The target is a putative monooxygenase from Pseudomonadota, possibly a single domain of it: MPKPHTVIVVLEARAGKEQALASGLKAVVKPSRSEDTCLEYRLHQNSDNPTQFVLYEQWESREKYQEQFTKLIL

The starting antibody Fv, with heavy (HC) and light (LC) chains each numbered sequentially: VH: QVQLVESGGGLIQPGGSLRLSCAASGFTLSRREMSWVRQAPGKGLEWVSVITKDGNIYYADSVKGRFTISRDNSKNTLYLQMNSLRAEDTAVYYCARIIYESTTFKYWGQGTLVTVSS VL: QSALTQPPSASGSPGQSVTISCTGTSSGNIGDNPVSWYQQHPGKAPKLMIYEDSYRLSGVPDRFSGSKSGNTASLTVSGLQAEDEADYYCSSSDDSDYSAVFGGGTKLTVL

Structure prediction before any mutation:
């Protein structure tokens, strides 16, 4: 049984672009959670620095994460 | 590729017991939130129970104390132990897989019929 | 009593549009909780169509759409086809976020 694959994505918005980045990230959370191989998908914003965002993702395996990433860019 | 297959339904007298099984394939059941949902003949859907991936367990009030949800990770199988069965428990019982952090049922089995009758 | 109210039936002719409503009662709060929609053909398991109010599950035709305003969610089926004849259930969560509540269902007849 492949072990779960955790991905932590750290993103920083350019000054004045915080809302645009937040909106774009929020729009992918729900579809990502609906994917067959997604185990967790959470968006966090740093309350002390609102330009900083973290996506915490967990997938069934590294291979399944890579397949999902390829699907999104195609 | 995801498949859920329920079994163990049948005819039982009031006060009896049955254990339903839900065999999962195409995913690791213990990594998912899983639920039982039932439907009385000719009636609507009713949520029965859920086991979260963290192992927390919740029941509808109508079955609390009589039904027990569990899983066997080695068999990739979800169970519903039903005790003290009543006529109102007569239904098709569905096993369902939940979308993470929701009460949305993405995958359903075919269902298994439980009839509780004298 | 159901926490979510749906009309018991709806009908339309092929090619028309039909909208099925789902309204929270005093024990159901749709305004703050996401709504899902399921299609169920006779003798079959329910099938998820719409989740999180308006997201269409992959593979569901785009003639199915969901929306929500206030404490009422709606499923609209446009370009009605014979295979759309089925029961439709809305669903949401209660305060716990772990238990689902369902509407009573709507039987859609294609004339």
């Amino acid at each position: 049984m492949p072990k779960p694959h955790t991905v932590i994505v750290v993103l920083e918005a350019r000054a004045g672009k915080e809302q645009a980045l937040a909106s774009g990230l929020k729009a992918v959370v729900k579809p990502s959670r609906s994917e067959d191989t997604c185990l967790e998908y959470r968006l966090h914003q740093n309350s002390d620095n609102p330009t900083q965002f973290v996506l915490y993702e967990q997938w069934e395996s590294r291979e399944k994460y890579q397949e999902q990433f390829t699907k999104l860019i195609l | 590729q995801v498949q859920l297959v329920e079994s163990g339904g049948g005819l039982i007298q009031p006060g009896g017991s049955l254990r339903l099984s839900c065999a999962a394939s195409g995913f690791t059941l213990s990594r998912r939130e899983m639920s039982w949902v039932r439907q009385a003949p000719g009636k609507g859907l009713e949520w029965v129970s859920v086991i979260t991936k963290d192992g927390n367990i919740y029941y509808a009030d109508s079955v609390k104390g009589r039904f027990t949800i569990s899983r066997d990770n080695s068999k990739n199988t979800l169970y519903l132990q039903m005790n003290s069965l009543r006529a109102e428990d007569t239904a098709v019982y569905y096993c369902a897989r939940i979308i993470y952090e929701s009460t949305t049922f993405k995958y359903w089995g075919q269902g298994t019929l439980v009839t509780v009758s004298s | 009593q159901s926490a979510l109210t749906q009309p018991p039936s709806a009908s339309g002719s092929p090619g028309q549009s039909v909208t099925i409503s789902c309204t929270g009662t005093s024990s159901g709060n749709i305004g703050d909780n996401p709504v899902s929609w399921y299609q169920q053909h006779p003798g079959k398991a329910p099938k998820l169509m719409i989740y999180e109010d308006s997201y269409r599950l992959s593979g569901v035709p785009d003639r199915f759409s969901g929306s929500k305003s206030g404490n009422t969610a709606s499923l609209t089926v446009s370009g009605l086809q014979a295979e759309d004849e089925a029961d439709y259930y809305c669903s949401s969560s209660d305060d716990s976020d772990y238990s689902a509540v369902f509407g009573g269902g709507t039987k859609l007849t294609v004339l």

Every structure and binding outcome described here is computed rather than measured.

The first trial is HC Tyr100→Phe, and no effect on affinity is expected. In this CDR-H3 position, either ring lies against target Arg33, Leu39, Glu40 and Arg42, so the hydroxyl appears dispensable. Tyrosine stays.

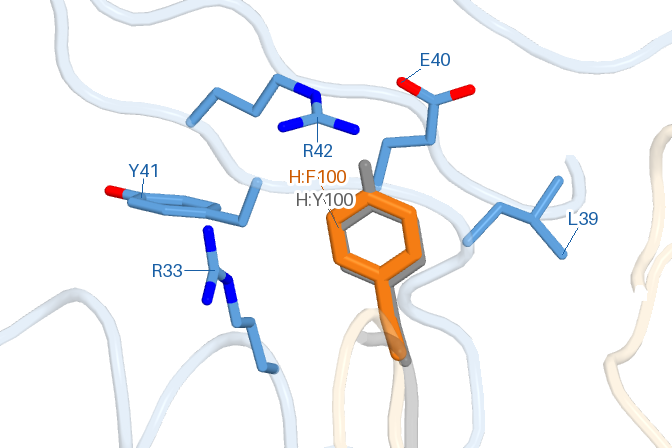
HC Tyr100→Phe, with the old side chain gray, the new one orange, and target Arg33, Leu39, Glu40, Tyr41 and Arg42 blue. The close-ups each come from a single predicted structure, whose polar contacts are dashed; the text counts only contacts that most of the models share.

For HC Tyr100→Asp, the predicted binding verdict is unfavorable. The variant cannot be placed reliably on the target, so its contacts are unknown. Aspartate plausibly gives up the ring's packing while bringing negative charge near target Glu40.

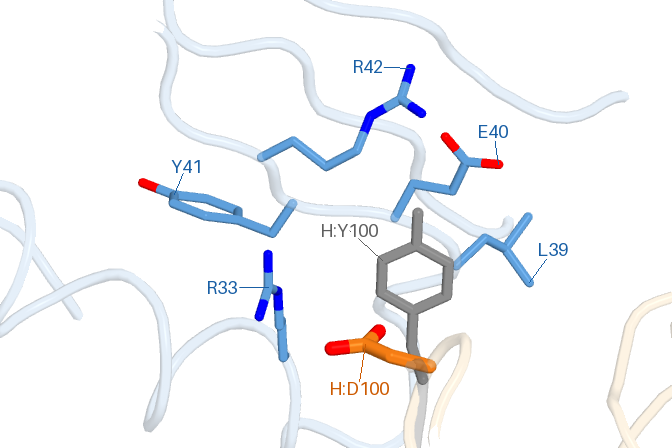
HC Tyr100→Asp beside target Arg33, Leu39, Glu40 and Arg42.

Against the best design so far, HC Tyr100→Asp/Glu101→Arg loses on predicted affinity. Again the binding geometry is uncertain. The added swap puts a positive residue where HC Glu101 forms a salt bridge with target Arg33, and it does not rescue the aspartate.

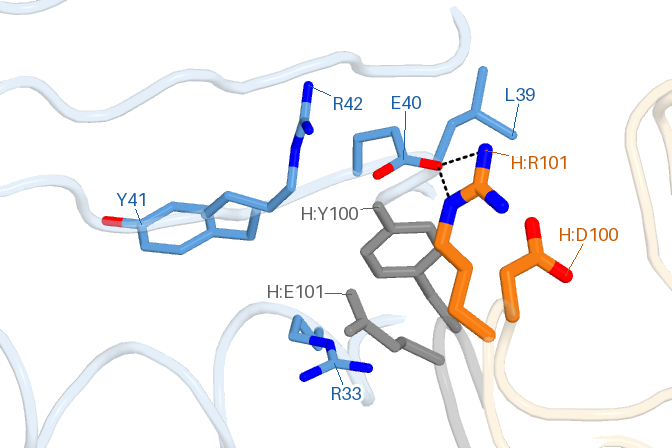
HC Tyr100→Asp/Glu101→Arg with target Arg33, Leu39, Glu40 and Arg42.

According to the prediction, HC Arg31→Val binds worse than the best design so far. This CDR-H1 arginine touches target Met1, Pro4 and Leu39, hydrogen-bonds to the backbones of Pro2 and Glu60, and pairs with the Glu60 carboxylate. Valine yields no dependable complex and is probably too short to span that surface.

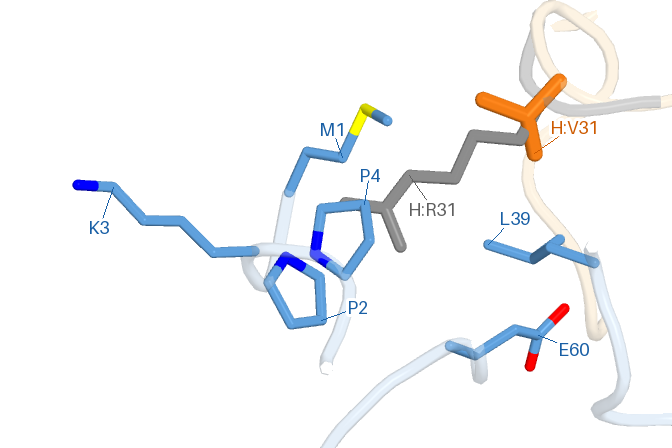
HC Arg31→Val near target Met1, Pro2, Pro4, Leu39 and Glu60.

With HC Arg31→Trp/LC Tyr55→Leu, the binder is predicted to grip the target better. Tryptophan exchanges arginine's polar bonds for broad packing against target Pro2, Lys3, Pro4, Leu39 and Glu60. In CDR-L2, leucine keeps tyrosine's contact with target Pro31 but loses Lys30. An indole suits proline and leucine surfaces, although this trial cannot divide the credit. Both swaps are carried forward.

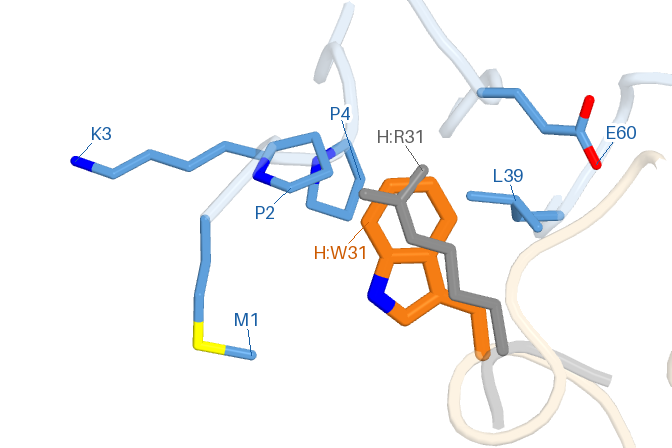
HC Arg31→Trp among target Met1, Pro2, Lys3, Pro4, Leu39 and Glu60.

The expected effect of HC Arg32→Val/Arg97→Ile on affinity is strongly detrimental. Both arginines hydrogen-bond to the backbone of target Asp36. HC Arg32 also bonds to the target's Cys38 backbone, touches Leu39 and forms a salt bridge with Glu60. Aliphatic side chains cannot supply those polar bonds, which may explain why no reliable arrangement emerges, but their separate costs are unresolved.

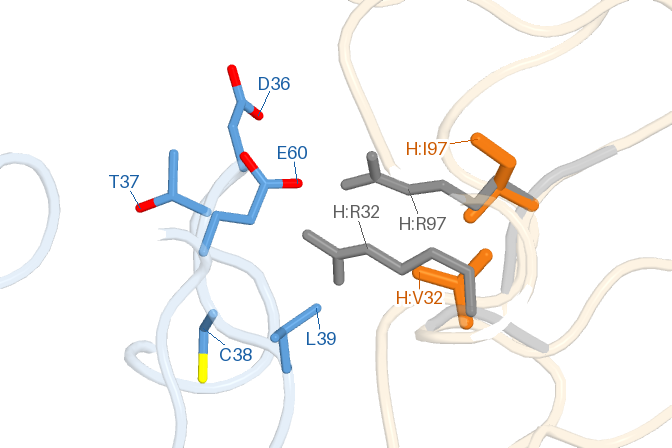
HC Arg32→Val/Arg97→Ile laid onto the earlier design's pose, with target Asp36, Cys38, Leu39 and Glu60.

For HC Arg97→Ser alone, the computed verdict is strongly unfavorable. The complex is uncertain even with HC Arg32 intact. Serine can donate a hydrogen bond, but from the base of CDR-H3 it probably cannot reach the target's Asp36 backbone as arginine does.

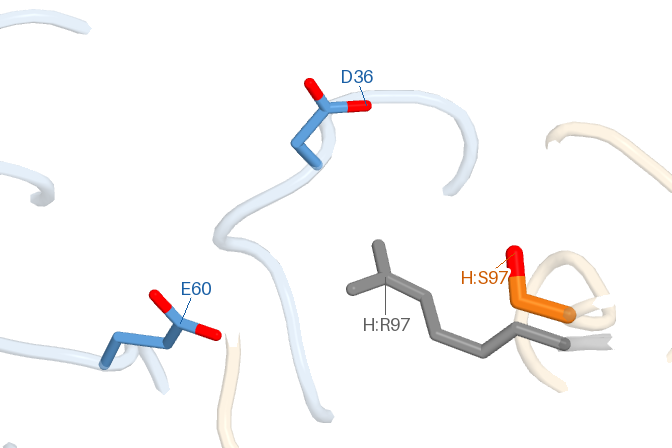
HC Arg97→Ser with target Asp36 and Glu60.

Against the best design so far, LC Leu57→Ala ties on predicted affinity. Neither side chain makes lasting contact with the target from this CDR-L2 position, which fits the neutral result. Leucine is retained.

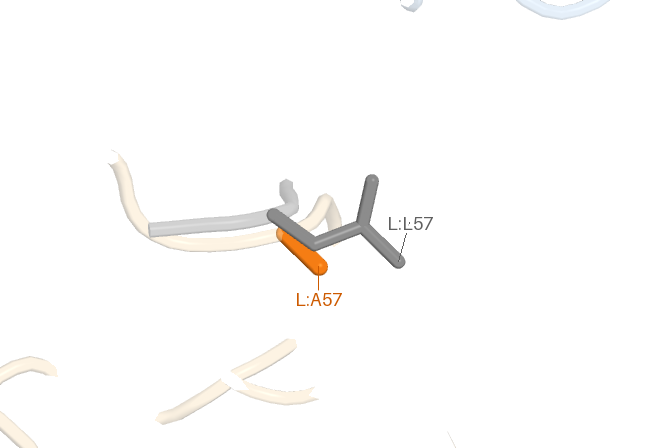
LC Leu57→Ala, with no target residue close enough to draw.

The prediction has HC Trp31→Met binding worse than the best design so far. Methionine still touches target Pro4 and Leu39 but gives up Pro2, Lys3 and Glu60. Hydrophobicity alone seems insufficient to match the coverage of the broad indole.

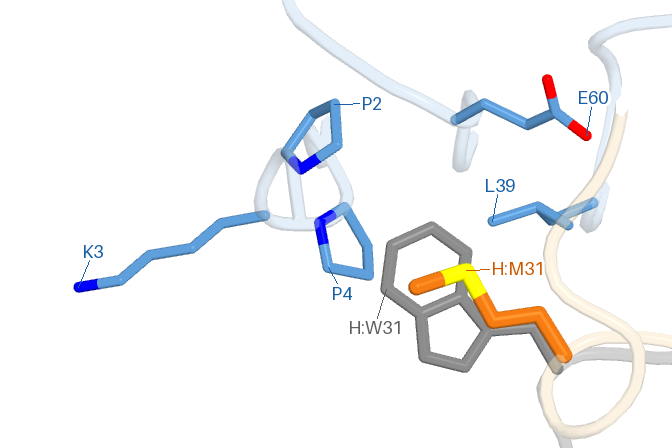
HC Trp31→Met beside target Pro2, Lys3, Pro4, Leu39 and Glu60.

With HC Tyr100→Arg/Tyr107→Leu, the modelled grip is about the same. HC Arg100 replaces ring packing with a salt bridge to target Glu40, but sits near the like charge of target Arg42, and HC Lys53 loses its own bridge to Glu40. HC Leu107 gives up tyrosine's packing and hydrogen bond with target Asp36, and LC Leu55 leaves target Pro31. Meanwhile, HC Val2 meets Asp36 and HC Thr28 gains hydrogen bonds to target Glu60. Gains and losses may cancel, and neither swap is kept.

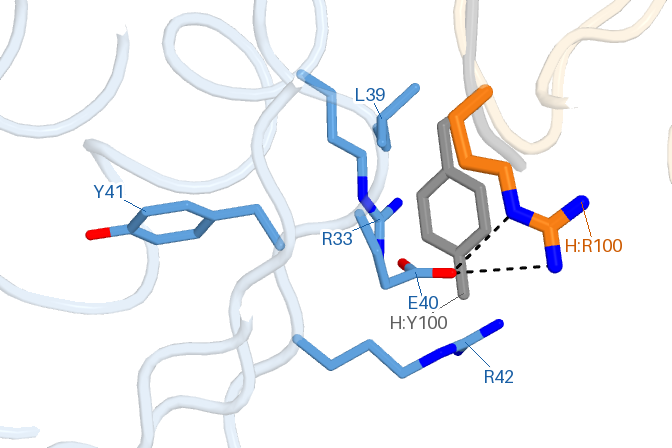
HC Tyr100→Arg near target Arg33, Leu39, Glu40 and Arg42.

The predicted effect of HC Tyr107→Trp on affinity is beneficial. At the end of CDR-H3, tryptophan preserves both packing and hydrogen bonding with target Asp36 and extends to Ser34. HC Val2 gains contact with Asp36 and HC Thr28 bonds to target Glu60, while LC Tyr51 loses its hydrogen bond to Ser34 and LC Leu55 leaves target Pro31. The advantage plausibly comes from a larger ring that still offers a donor. This swap is carried forward.

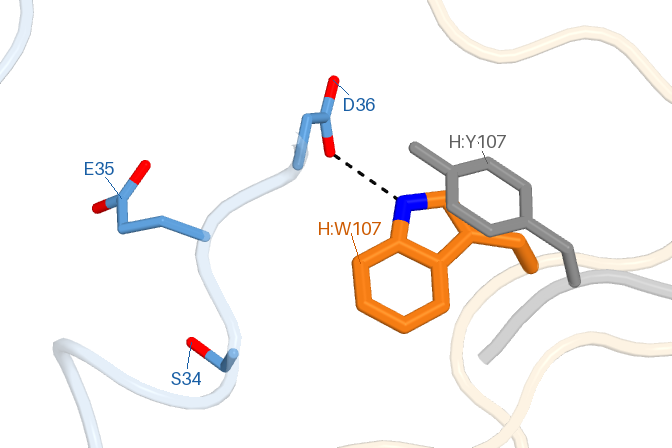
HC Tyr107→Trp with target Ser34, Glu35 and Asp36.

For HC Trp31→Asn/Trp107→Tyr, the predicted verdict is strongly unfavorable. Of the target patch covered by HC Trp31, asparagine touches only Leu39. The restored tyrosine loses target Ser34, and the HC Val2 and Thr28 contacts disappear. Recovered LC contacts and a new hydrogen bond from HC Lys53 to target Gln58 do not compensate. Reduced packing at both positions probably contributes.

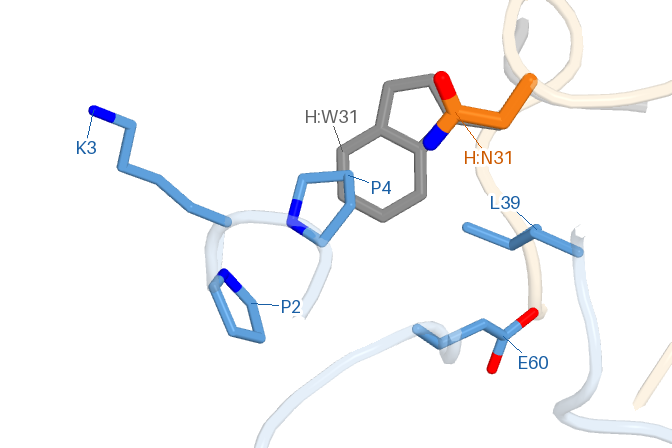
HC Trp31→Asn beside target Pro2, Lys3, Pro4, Leu39 and Glu60.

Against the best design so far, HC Ile99→Glu loses heavily on predicted affinity. This CDR-H3 isoleucine rests against target Arg33 and Ser34, whereas the glutamate variant has no trustworthy placement. Although Arg33 is positive, the position seems to need nonpolar packing, and burying a carboxylate would carry a desolvation cost.

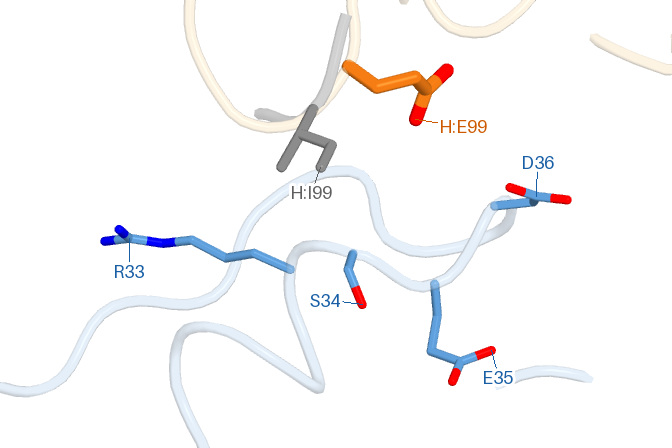
HC Ile99→Glu near target Arg33, Ser34, Glu35 and Asp36.

According to the prediction, HC Lys106→Asp binds far worse than the best design so far. The CDR-H3 lysine hydrogen-bonds to the target's Ser34 backbone and forms a salt bridge with Asp36. Aspartate loses both interactions and sets like charges together, a likely source of the penalty. HC Arg97 picks up a bridge to Asp36, apparently too little to compensate, and the HC Val2 and Thr28 contacts are lost.

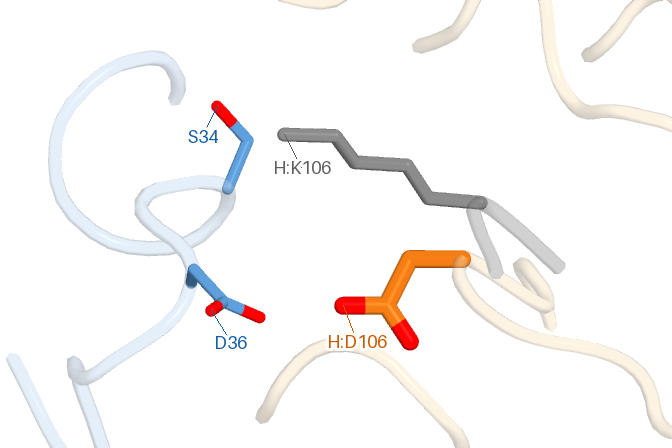
HC Lys106→Asp with target Ser34 and Asp36.

With HC Tyr100→Trp, the binder is expected to grip the target better. Tryptophan lies against the same target residues, Arg33, Leu39, Glu40 and Arg42, and lacks the hydrogen bond that tyrosine by now makes to Arg42. The larger ring may fit more fully, though the contacts alone do not explain the gain. The swap is kept.

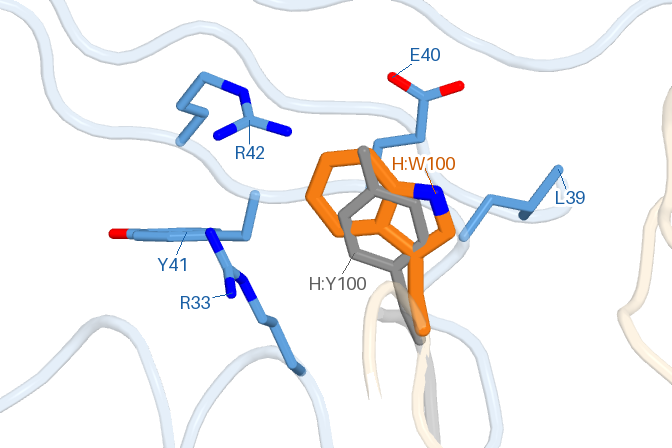
HC Tyr100→Trp among target Arg33, Leu39, Glu40, Tyr41 and Arg42.

The computed effect of HC Arg97→His/LC Glu52→Gln on affinity is strongly detrimental. No convincing complex emerges. Histidine may fall short of the target's Asp36 backbone, while glutamine removes the CDR-L2 charge that pairs with target Lys30. Since changing HC Arg97 alone can be so costly, the value of that salt bridge remains unclear.

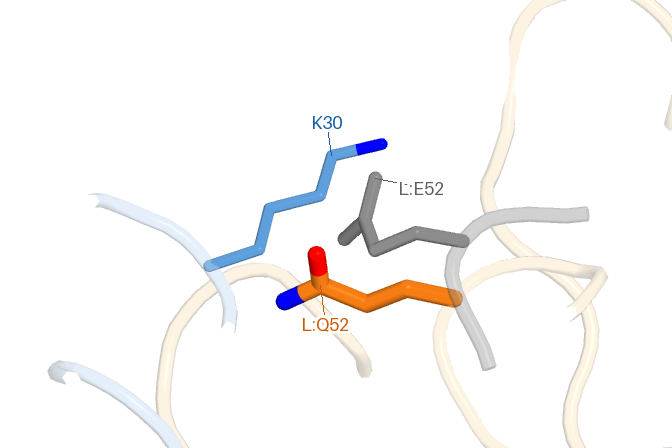
LC Glu52→Gln beside target Lys30.

For HC Arg97→Gln, the predicted verdict is strongly unfavorable. The hydrogen bond to the target's Asp36 backbone disappears, and glutamine finds no persistent partner on the target. HC Trp107 also loses target Ser34, to which LC Tyr51 regains a hydrogen bond, and LC Leu55 shifts from target Lys30 to Pro31. Even a fairly long neutral donor seems unable to replace arginine's reach and charge.

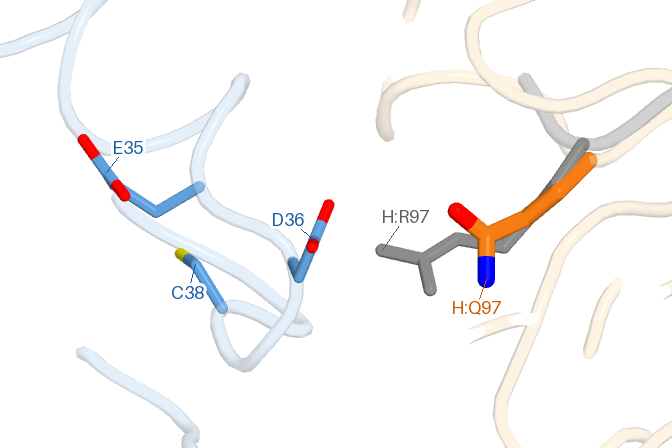
HC Arg97→Gln near target Glu35, Asp36 and Cys38.

The best design overall carries HC Arg31→Trp/Tyr100→Trp/Tyr107→Trp and LC Tyr55→Leu. Its interface is modelled with confidence, and it is predicted to bind far better than the starting antibody.

The final sequence: VH: QVQLVESGGGLIQPGGSLRLSCAASGFTLSWREMSWVRQAPGKGLEWVSVITKDGNIYYADSVKGRFTISRDNSKNTLYLQMNSLRAEDTAVYYCARIIWESTTFKWWGQGTLVTVSS VL: QSALTQPPSASGSPGQSVTISCTGTSSGNIGDNPVSWYQQHPGKAPKLMIYEDSLRLSGVPDRFSGSKSGNTASLTVSGLQAEDEADYYCSSSDDSDYSAVFGGGTKLTVL

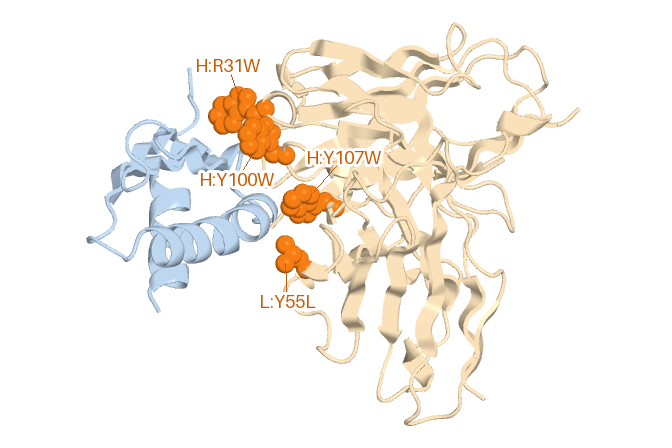
The whole final complex, with the target pale blue, the binder pale orange and the side chains that differ from the start as orange spheres.

Against this target, the predictions favor broad aromatic side chains at three positions. HC Trp31 covers the target's N-terminal prolines, Leu39 and Glu60. HC Trp100 lies across target Arg33 and the strand bearing Leu39, Glu40 and Arg42. HC Trp107 spans target Ser34 and Asp36 while keeping a hydrogen bond.

They also favor long, positive donors around target Asp36, with HC Arg97 addressing its backbone and HC Lys106 its carboxylate, alongside nonpolar HC Ile99 against the target helix. Further salt bridges join HC Arg32 to target Glu60, HC Lys53 to target Glu40, HC Glu101 to target Arg33 and Arg42, and LC Glu52 to target Lys30, although no trial isolates their worth.

The changes to avoid, on these predictions, are smaller side chains at HC 31, replacement of HC Arg97, and acidic residues at HC 99, 100 or 106.